# Side chains at a nanobody interface with a STAS domain

The target is a STAS domain-containing protein from Streptomyces, possibly just one domain of it.

Target sequence: MQMEQQVTVLQDKDGVRVIECAGEFDQDTLPPLKAATTEAAGDPALRRIVLDVSRVTFADSAMLNTLLMLLRSGRLVLAGPIPVQLDRLMEITQCRALFTTADSMEAARNRQQARPPQAALPAR

Starting nanobody: QVQLVESGGGLVQAGGSLRLSCAASGSIFNIYKMGWYRQAPGKQRELVAAIYSGGSTIYADSVKGRFTISRDNAKNTVYLQMNSLKPGDTAVYYCNLKLRRDYYLDDYWGQGTQVTVSS

Predicted starting complex, target first:
Amino acid sequence: MQMEQQVTVLQDKDGVRVIECAGEFDQDTLPPLKAATTEAAGDPALRRIVLDVSRVTFADSAMLNTLLMLLRSGRLVLAGPIPVQLDRLMEITQCRALFTTADSMEAARNRQQARPPQAALPAR
Amino acid sequence: QVQLVESGGGLVQAGGSLRLSCAASGSIFNIYKMGWYRQAPGKQRELVAAIYSGGSTIYADSVKGRFTISRDNAKNTVYLQMNSLKPGDTAVYYCNLKLRRDYYLDDYWGQGTQVTVSS
């Protein structure tokens, strides 16, 4: 029942790194994720970074900002199903269309089932 | 209104133990996290330990193995057992309560309790 691991980095396969997230993400729990995503974004051997968010139970604006920073790598795919709370956060902040998503970690790794991002958000 | 009352601080010799308590009262629902933060003179407030509503815990590296956080859900009370205290643990310890809203947290702080560890 008690969570001991919030962030798990899987072994690279075919230039794809998978980072799994579980549990609550706020300022106190984000440092391991920030470290893992920074390392992945800086690795030129990777063609894709998959962030599996399916077990995230809470995300705040600090977590969303971390996702947006990783998005800048150009290689990010979010693996779902996207939890309802995170999906609502992305919707209300009008950033959902910026992310490439897939229905599962396996789909995200294989590219063939990942959805392309929707049109970019208009300038505000 | 939410109030947090800390107790259990004091003066203790190095190697000793203290147990801090923090009782939350008022309109308490949807608890996300309760925890302890500390601030020594001239330093920024830092996380000591926190316990999430699902039971998971997080500790600062400097206190792992020495401090234990626990919770009594029926009393909305969180405890910090502090063993093997060191002079570097001297600080004001603050209880923090975060209540979950859909995409943000309501944040409440206690007044703080002094812990002083003498050599």
């Amino acid at each position: 029942m008690q969570m001991e691991q919030q962030v798990t980095v899987l072994q690279d396969k075919d230039g794809v790194r998978v980072i799994e997230c579980a549990g609550e993400f706020d300022q106190d729990t984000l440092p391991p994720l920030k470290a893992a995503t920074t390392e992945a974004a800086g690795d030129p051997a990777l063609r894709r970074i998959v962030l599996d968010v399916s077990r995230v139970t809470f995300a705040d604006s600090a977590m969303l900002n971390t996702l947006l920073m990783l998005l800048r790598s150009g290689r990010l795919v979010l693996a779902g199903p996207i939890p309802v709370q995170l999906d609502r956060l992305m919707e209300i902040t009008q950033c959902r269309a910026l992310f490439t998503t897939a229905d599962s970690m396996e789909a995200a790794r294989n590219r063939q089932q990942a959805r392309p991002p929707q049109a970019a958000l208009p300038a505000r | 209104q939410v109030q947090l009352v800390e107790s259990g601080g004091g003066l203790v010799q190095a190697g000793g133990s203290l147990r801090l308590s923090c009782a939350a009262s008022g309109s308490i629902f949807n608890i996300y996290k309760m925890g302890w933060y500390r601030q020594a003179p001239g330093k920024q407030r830092e996380l000591v330990a926190a316990i999430y509503s699902g039971g998971s815990t997080i500790y600062a590296d400097s206190v792992k193995g020495r401090f234990t956080i626990s919770r009594d859900n029926a009393k909305n009370t969180v405890y910090l057992q502090m063993n093997s205290l060191k002079p570097g643990d001297t600080a004001v310890y603050y209880c923090n309560l975060k209540l979950r809203r859909d995409y943000y947290l309501d944040d409440y702080w206690g007044q703080g309790t002094q812990v002083t560890v003498s050599s």

The target site combines an acidic loop (Glu24, Asp26, Asp28), a second loop bearing Phe58, and a helical surface including Gln85, Leu89 and Ile92. Initially, binder Tyr32 (CDR1) and Tyr52 (CDR2) hydrogen-bond to target Asp26, while binder Lys33 pairs with both aspartates. Framework Tyr37 and Leu47 of the binder meet target Asp28, and CDR3 covers target Phe58 and the helix.

All structures and binding effects here are computed; none of these nanobodies has been made or assayed. Numbering is sequential along each chain and follows no antibody scheme. Substitutions are always in the binder, and each mutant is compared with the parent, the best design so far.

## 1. Positions 33 and 56

With glycine in place of Lys33 and threonine in place of Ser56, predicted binding is much weaker. The mutant cannot be placed reliably on the target. Ser56 only grazes target Glu24, so the likelier cause is removing the charge that pairs with target Asp26 and Asp28.

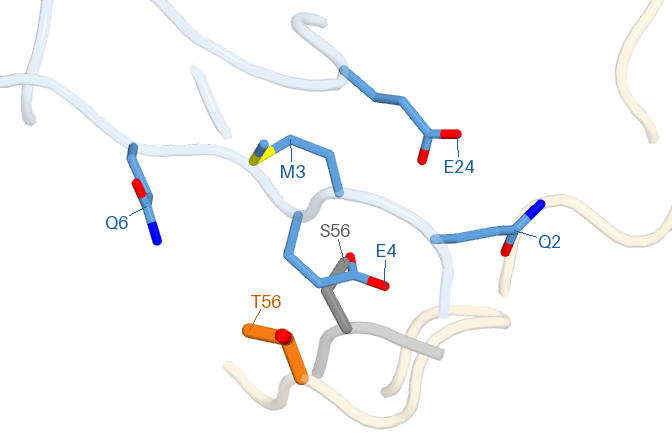
Threonine (orange) in place of Ser56 (gray), with target residues including Met3 and Glu24 in blue. Here and below, any dashes link polar atoms that lie close in one sampled model; a bond that most other predictions lack is treated as absent in the text.

## 2. Positions 52 and 102

Arginine in place of Tyr52 and tyrosine in place of Asp102 are predicted to be strongly deleterious together. In the parent, Tyr52 lies against the acidic loop and the Asp102 backbone hydrogen-bonds to target Gln85. No trustworthy complex emerges for the mutant, perhaps because arginine's charge cannot replace the ring's fit.

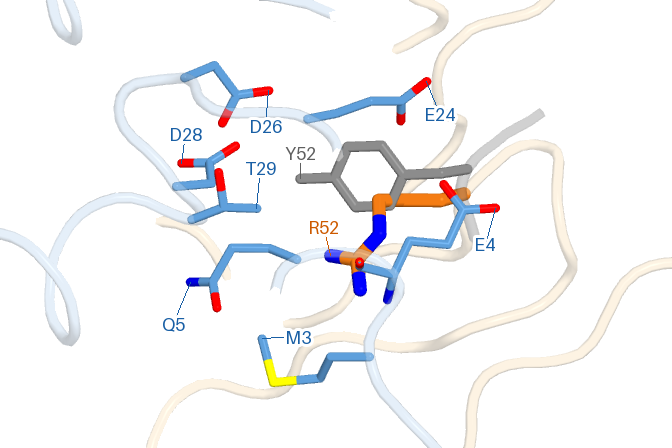
Arginine in place of Tyr52, near target Glu24, Asp26 and Thr29.

## 3. Positions 56 and 57

Lysine in place of Ser56 and tyrosine in place of Thr57 give higher predicted affinity, and this mutant becomes the parent. Both original CDR2 residues hardly reach the target. Lys56 now forms a salt bridge with target Glu24 and rests on Met3. Tyr57 lies against target Met1 and Gln2, with hydrogen bonds joining its backbone to those of Met1 and Met3. Engaging this N-terminal segment plausibly helps, although the credit cannot be divided.

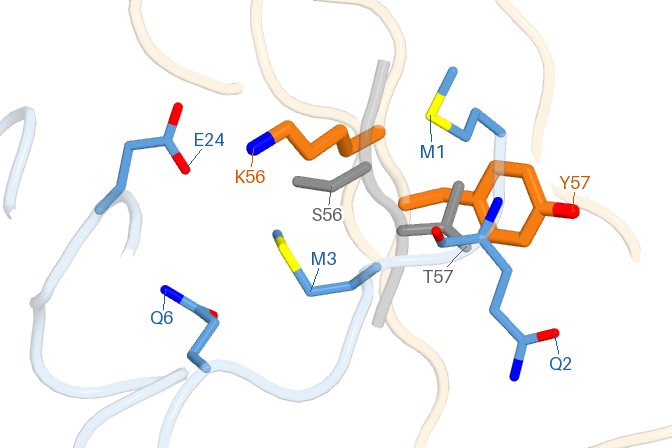
Lysine in place of Ser56 and tyrosine in place of Thr57, with target Met1, Gln2, Met3 and Glu24.

## 4. Positions 52, 58, 100 and 101

This mutant has serine in place of both Tyr52 and Arg100, glycine in place of Ile58, and isoleucine in place of Arg101. Predicted affinity is far lower. The small serines lose Tyr52's hold on the acidic loop and Arg100's packing against target Phe58. The nanobody shifts, and Lys56 parts from target Glu24. A new salt bridge from binder Lys98 to target Asp28 apparently cannot compensate.

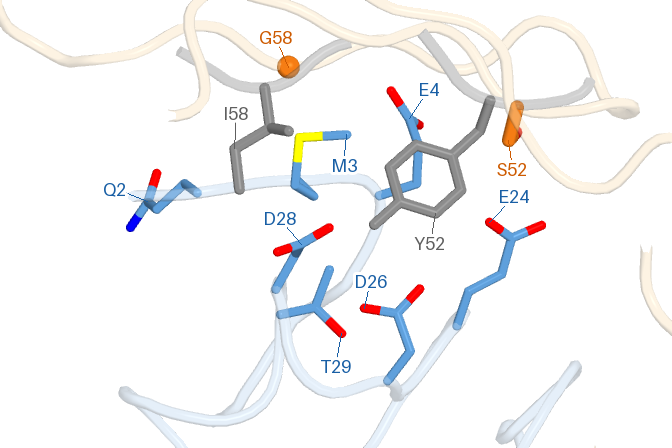
Serine in place of Tyr52 and glycine in place of Ile58, near target Glu24, Asp26 and Thr29.

## 5. Positions 56 and 104

Arginine in place of Lys56, with leucine in place of Tyr104, is predicted to be beneficial, and both are carried forward. Arg56 keeps the contacts with target Glu24 and Met3, adding packing against Gln6 and a hydrogen bond to the Glu4 backbone, as suits its longer reach. Leu104 brushes target Phe58, whereas tyrosine had no lasting contact. Either substitution may contribute.

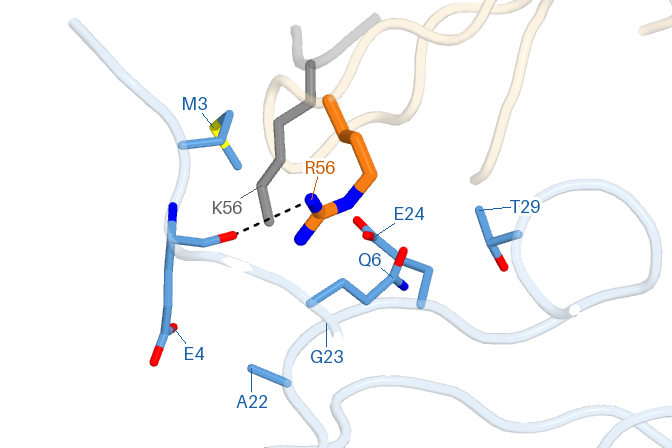
Arginine in place of Lys56, with target Met3, Glu4, Gln6 and Glu24.

## 6. Positions 52 and 103

With arginine in place of Tyr52 and phenylalanine in place of Tyr103, predicted binding is far weaker. No reliable binding mode is found. Phenylalanine preserves the ring that meets target Arg88 and Ile92 in the parent, so suspicion falls on Arg52, which is shared with mutant 2 and removes a ring from the acidic loop's surface.

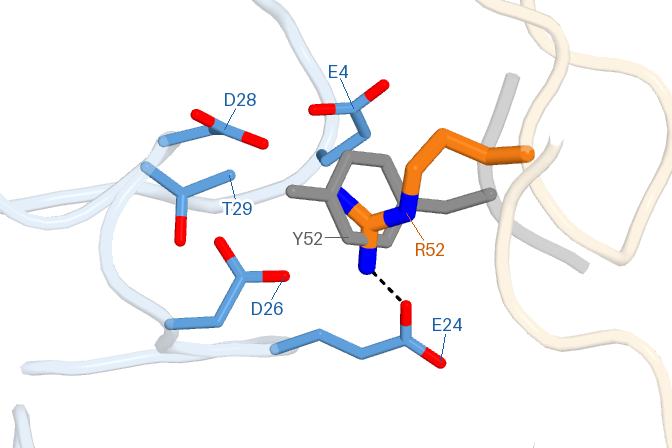
Arginine in place of Tyr52, beside target Glu24, Asp26 and Asp28.

## 7. Positions 32 and 55

Phenylalanine in place of Tyr32, with proline in place of Gly55, is predicted to be harmful. Phe32 still meets target Glu24 and Phe58 but, lacking a hydroxyl, loses the hydrogen bond to Asp26. Position 55 skims target Met3 as before. The missing bond is a plausible cause, though proline may also strain CDR2.

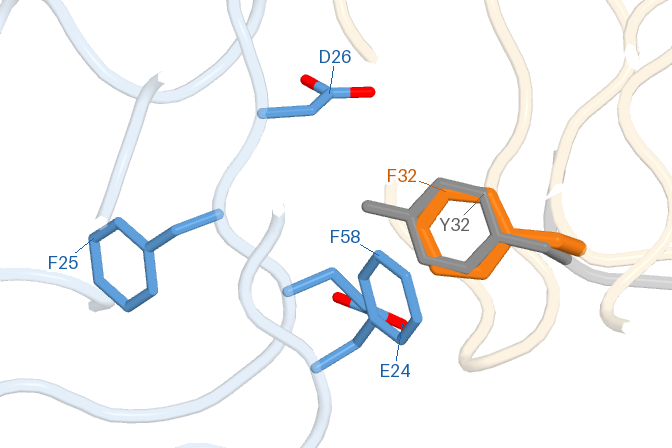
Phenylalanine in place of Tyr32, with target Glu24, Asp26 and Phe58.

## 8. Positions 56, 58, 103 and 105

The substitutions are phenylalanine in place of Arg56, glutamate in place of Ile58, methionine in place of Tyr103 and tryptophan in place of Leu105. Predicted affinity is much lower, with no dependable structure. Phenylalanine cannot keep the salt bridge to target Glu24, and glutamate puts negative charge where isoleucine touched target Asp28. CDR3 packing against the helix and target Phe58 may suffer too.

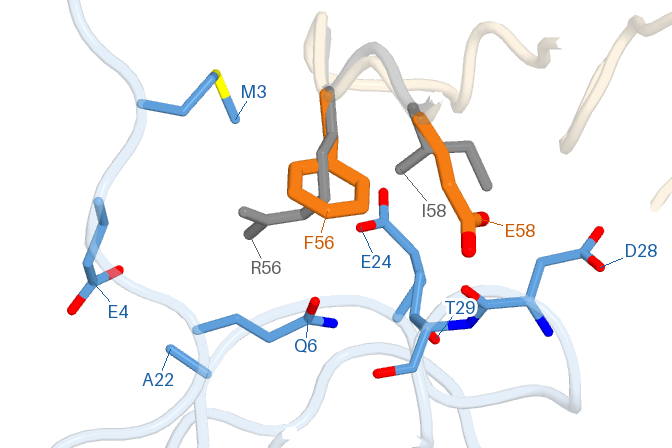
Phenylalanine in place of Arg56 and glutamate in place of Ile58, overlaid on the parent's pose near target Glu24 and Asp28.

## 9. Positions 56 and 58

Lysine in place of Arg56 and glutamate in place of Ile58 make predicted binding much weaker. The mutant's placement is uncertain. Since Lys56 pairs well with target Glu24 in mutant 3, Glu58 is the stronger suspect: it replaces a nonpolar contact with target Asp28 and Thr29 with a charge that the aspartate should repel.

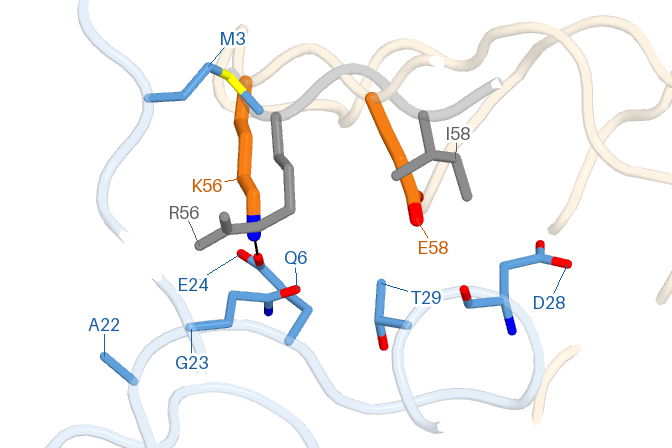
Lysine in place of Arg56 and glutamate in place of Ile58, with target Glu24, Asp28 and Thr29.

## 10. Positions 52, 55, 58 and 105

Here phenylalanine stands in place of Tyr52, tyrosine in place of Gly55, leucine in place of Ile58 and methionine in place of Leu105. The set is predicted to be very harmful. Phe52 stays against target Glu24 and Thr29 but loses Asp26, and Tyr103 loses its backbone bond to target Gln85. Leu58 and Met105 retain packing, while Tyr55 makes little contact. The Tyr52 hydroxyl may therefore matter, though its effect is not isolated.

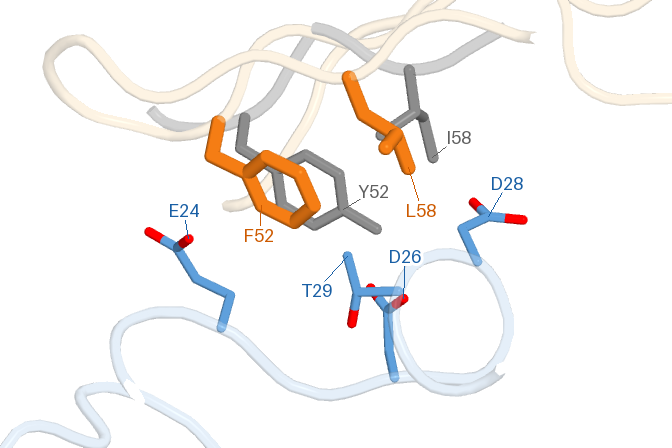
Phenylalanine in place of Tyr52 and leucine in place of Ile58, near target Asp26, Asp28 and Thr29.

## 11. Positions 32, 54, 100 and 105

With histidine in place of both Tyr32 and Leu105, alanine in place of Gly54 and phenylalanine in place of Arg100, predicted affinity is far lower. His32 still hydrogen-bonds to target Asp26 but packs less on the acidic loop. Phe100 loses arginine's bond to the target Thr57 backbone, and His105 trades packing on target Phe58 for a hydrogen bond to Asp60. Polar contacts seem a poor exchange for the lost packing.

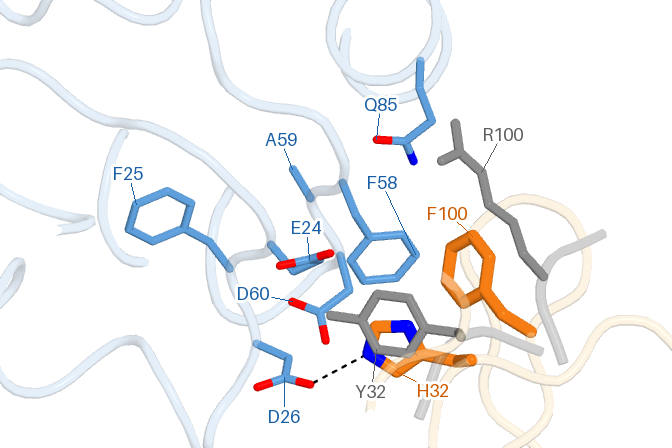
Histidine in place of Tyr32 and phenylalanine in place of Arg100, with target Asp26 and Phe58.

## 12. Positions 56, 59, 103 and 107

This mutant carries serine in place of Arg56, threonine in place of Tyr59, phenylalanine in place of Tyr103 and glutamate in place of Asp107. Predicted binding is stronger, and all four pass into the parent.

Phe103 adds target Leu89 to its contacts with Arg88 and Ile92, suggesting that this patch suits a less polar ring. Ser56 retains only the packing on target Met3, while binder Gly55 and Tyr57 gain backbone hydrogen bonding to target Met1. The salt bridge to target Glu24 is thus dispensable in this setting. Positions 59 and 107 make no persistent contact before or after.

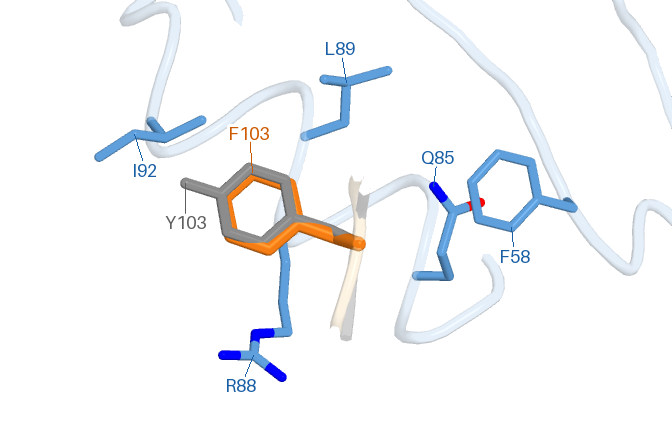
Phenylalanine in place of Tyr103, with target Gln85, Arg88, Leu89 and Ile92.

## 13. Positions 33 and 55

Glutamate in place of Lys33, with phenylalanine in place of Gly55, is predicted to be severely deleterious. No convincing complex results. Reversing the charge facing target Asp26 and Asp28 probably turns attraction into repulsion, and a bulky residue 55 may disturb the backbone bond to target Met1.

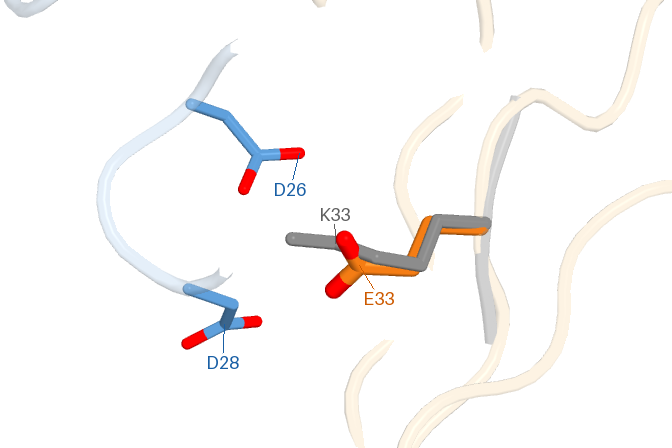
Glutamate in place of Lys33, overlaid on the parent's pose beside target Asp26 and Asp28.

## 14. Positions 103 and 104

With tyrosine in place of both Phe103 and Leu104, predicted affinity is lower. Tyr103 keeps target Ile92 but loses Arg88, Leu89 and the backbone bond to Gln85. Position 104 remains marginal to target Phe58. The contacts point toward phenylalanine fitting the helix better, although position 104 could act indirectly.

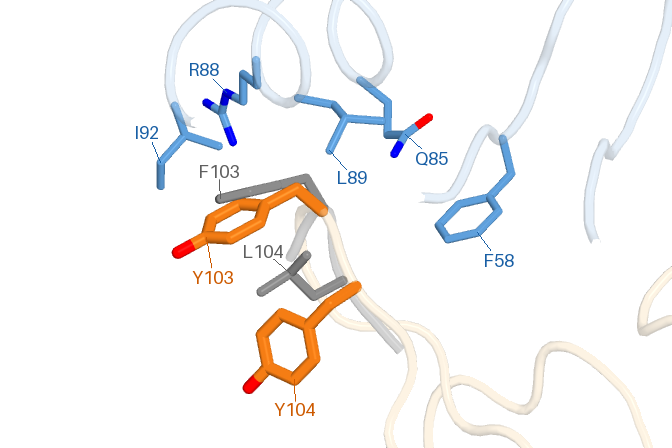
Tyrosine in place of Phe103 and Leu104, with target Phe58, Leu89 and Ile92.

## 15. Positions 32, 55, 57 and 105

Phenylalanine in place of Tyr32, leucine in place of Gly55, methionine in place of Tyr57 and arginine in place of Leu105 leave predicted binding far weaker. CDR2 loses its backbone bonds to the target's N-terminus, and Phe32 loses the acidic loop. Arg105 leaves target Phe58 for a salt bridge with Asp26, which seems too little to offset these losses.

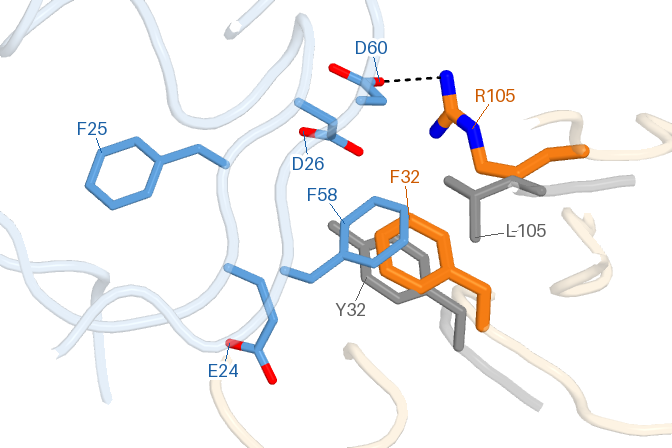
Phenylalanine in place of Tyr32 and arginine in place of Leu105, near target Asp26 and Phe58.

## 16. Positions 104 and 105

Isoleucine in place of Leu104 and phenylalanine in place of Leu105 are predicted to be highly harmful together. Phe105 still rests on target Phe58, while Ile104 loses a faint contact there. Elsewhere, backbone bonds from Gly55 to target Met1 and from Phe103 to target Gln85 disappear. The local contacts hardly explain so large an effect; altered CDR3 shape may unsettle the wider interface.

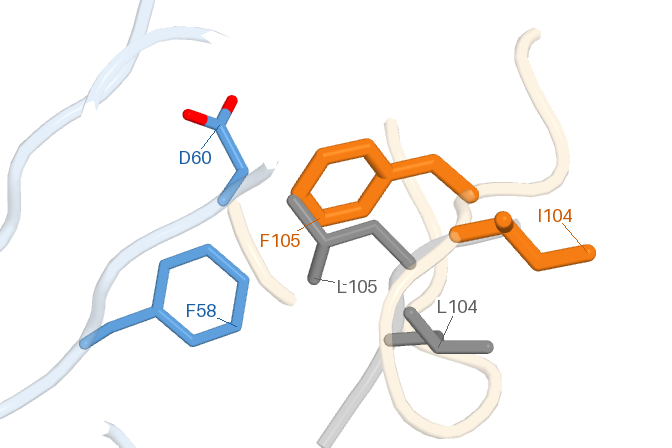
Isoleucine in place of Leu104 and phenylalanine in place of Leu105, with target Phe58 and Asp60.

## 17. Positions 32, 33, 56 and 58

With glutamate in place of Tyr32, asparagine in place of Lys33, tyrosine in place of Ser56 and histidine in place of Ile58, predicted affinity is much lower. The structure is too uncertain to interpret. CDR1 gives up its tyrosine and lysine partners for target Asp26 and acquires a negative charge, a likely mismatch with the acidic loop.

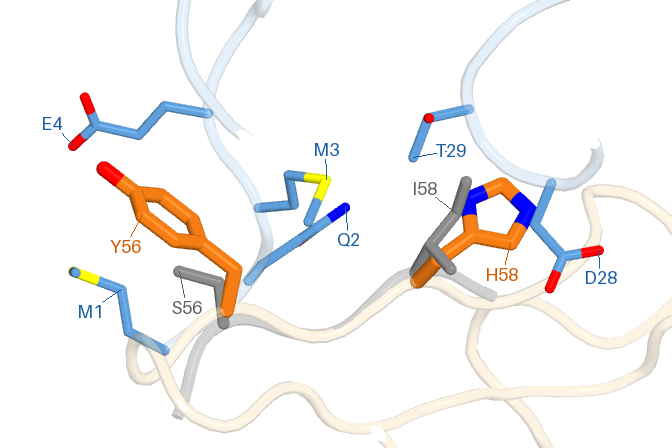
Tyrosine in place of Ser56 and histidine in place of Ile58, overlaid on the parent's pose near target Met3, Asp28 and Thr29.

## 18. Positions 32, 56, 57 and 104

This mutant combines proline in place of Tyr32, glycine in place of Ser56, phenylalanine in place of Tyr57 and isoleucine in place of Leu104. Predicted binding is far weaker. Pro32 keeps target Phe58 but loses the acidic loop, CDR2 loses its backbone bonds to target Met1 and Met3, and Phe103 slips from target Ile92. Such widespread losses implicate no single substitution.

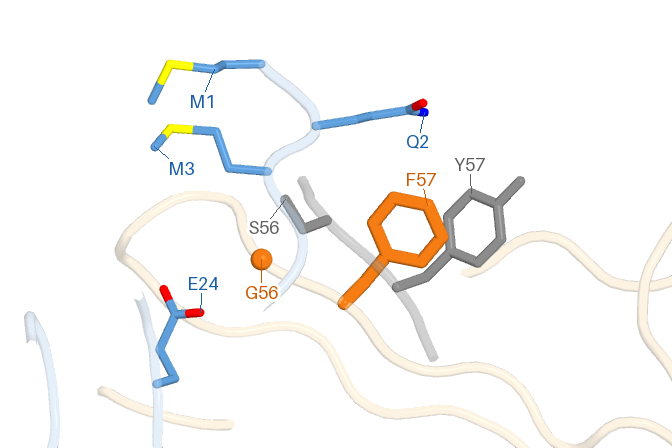
Glycine in place of Ser56 and phenylalanine in place of Tyr57, with target Met1, Gln2 and Met3.

## What the predictions favor

Mutant 12 is the best design overall, with a confidently modelled interface and much higher predicted affinity than the start. It carries Tyr57, Thr59, Phe103, Leu104 and Glu107, while position 56 has returned to serine.

Final nanobody: QVQLVESGGGLVQAGGSLRLSCAASGSIFNIYKMGWYRQAPGKQRELVAAIYSGGSYITADSVKGRFTISRDNAKNTVYLQMNSLKPGDTAVYYCNLKLRRDFLLDEYWGQGTQVTVSS

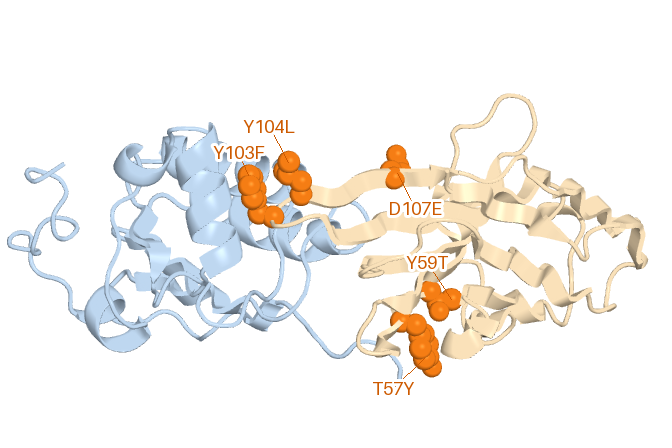
The final complex, with the target pale blue, the binder pale orange and side chains that differ from the start as orange spheres.

At the target's acidic loop, the predictions favor positive charge at binder position 33 and tyrosines at 32 and 52, whose rings pack while their hydroxyls can bond to target Asp26. Binder Tyr37 and Leu47 support target Asp28, though neither is varied.

At the target's N-terminus, they favor backbone pairing through binder Gly55 and Tyr57. Position 56 is more permissive, with lysine, arginine and serine each appearing in an improved mutant. In CDR3, they favor phenylalanine at 103 against the target helix and leucines at 104 and 105, with Leu105 and Arg100 covering target Phe58 and Asp102 pairing with target Arg88.

Because every mutant combines substitutions, these preferences remain inferences. The predictions argue against acidic residues at binder positions 32, 33 and 58, replacing Tyr32 or Tyr52, enlarging Gly55, and trading nonpolar packing at 105 for a polar contact.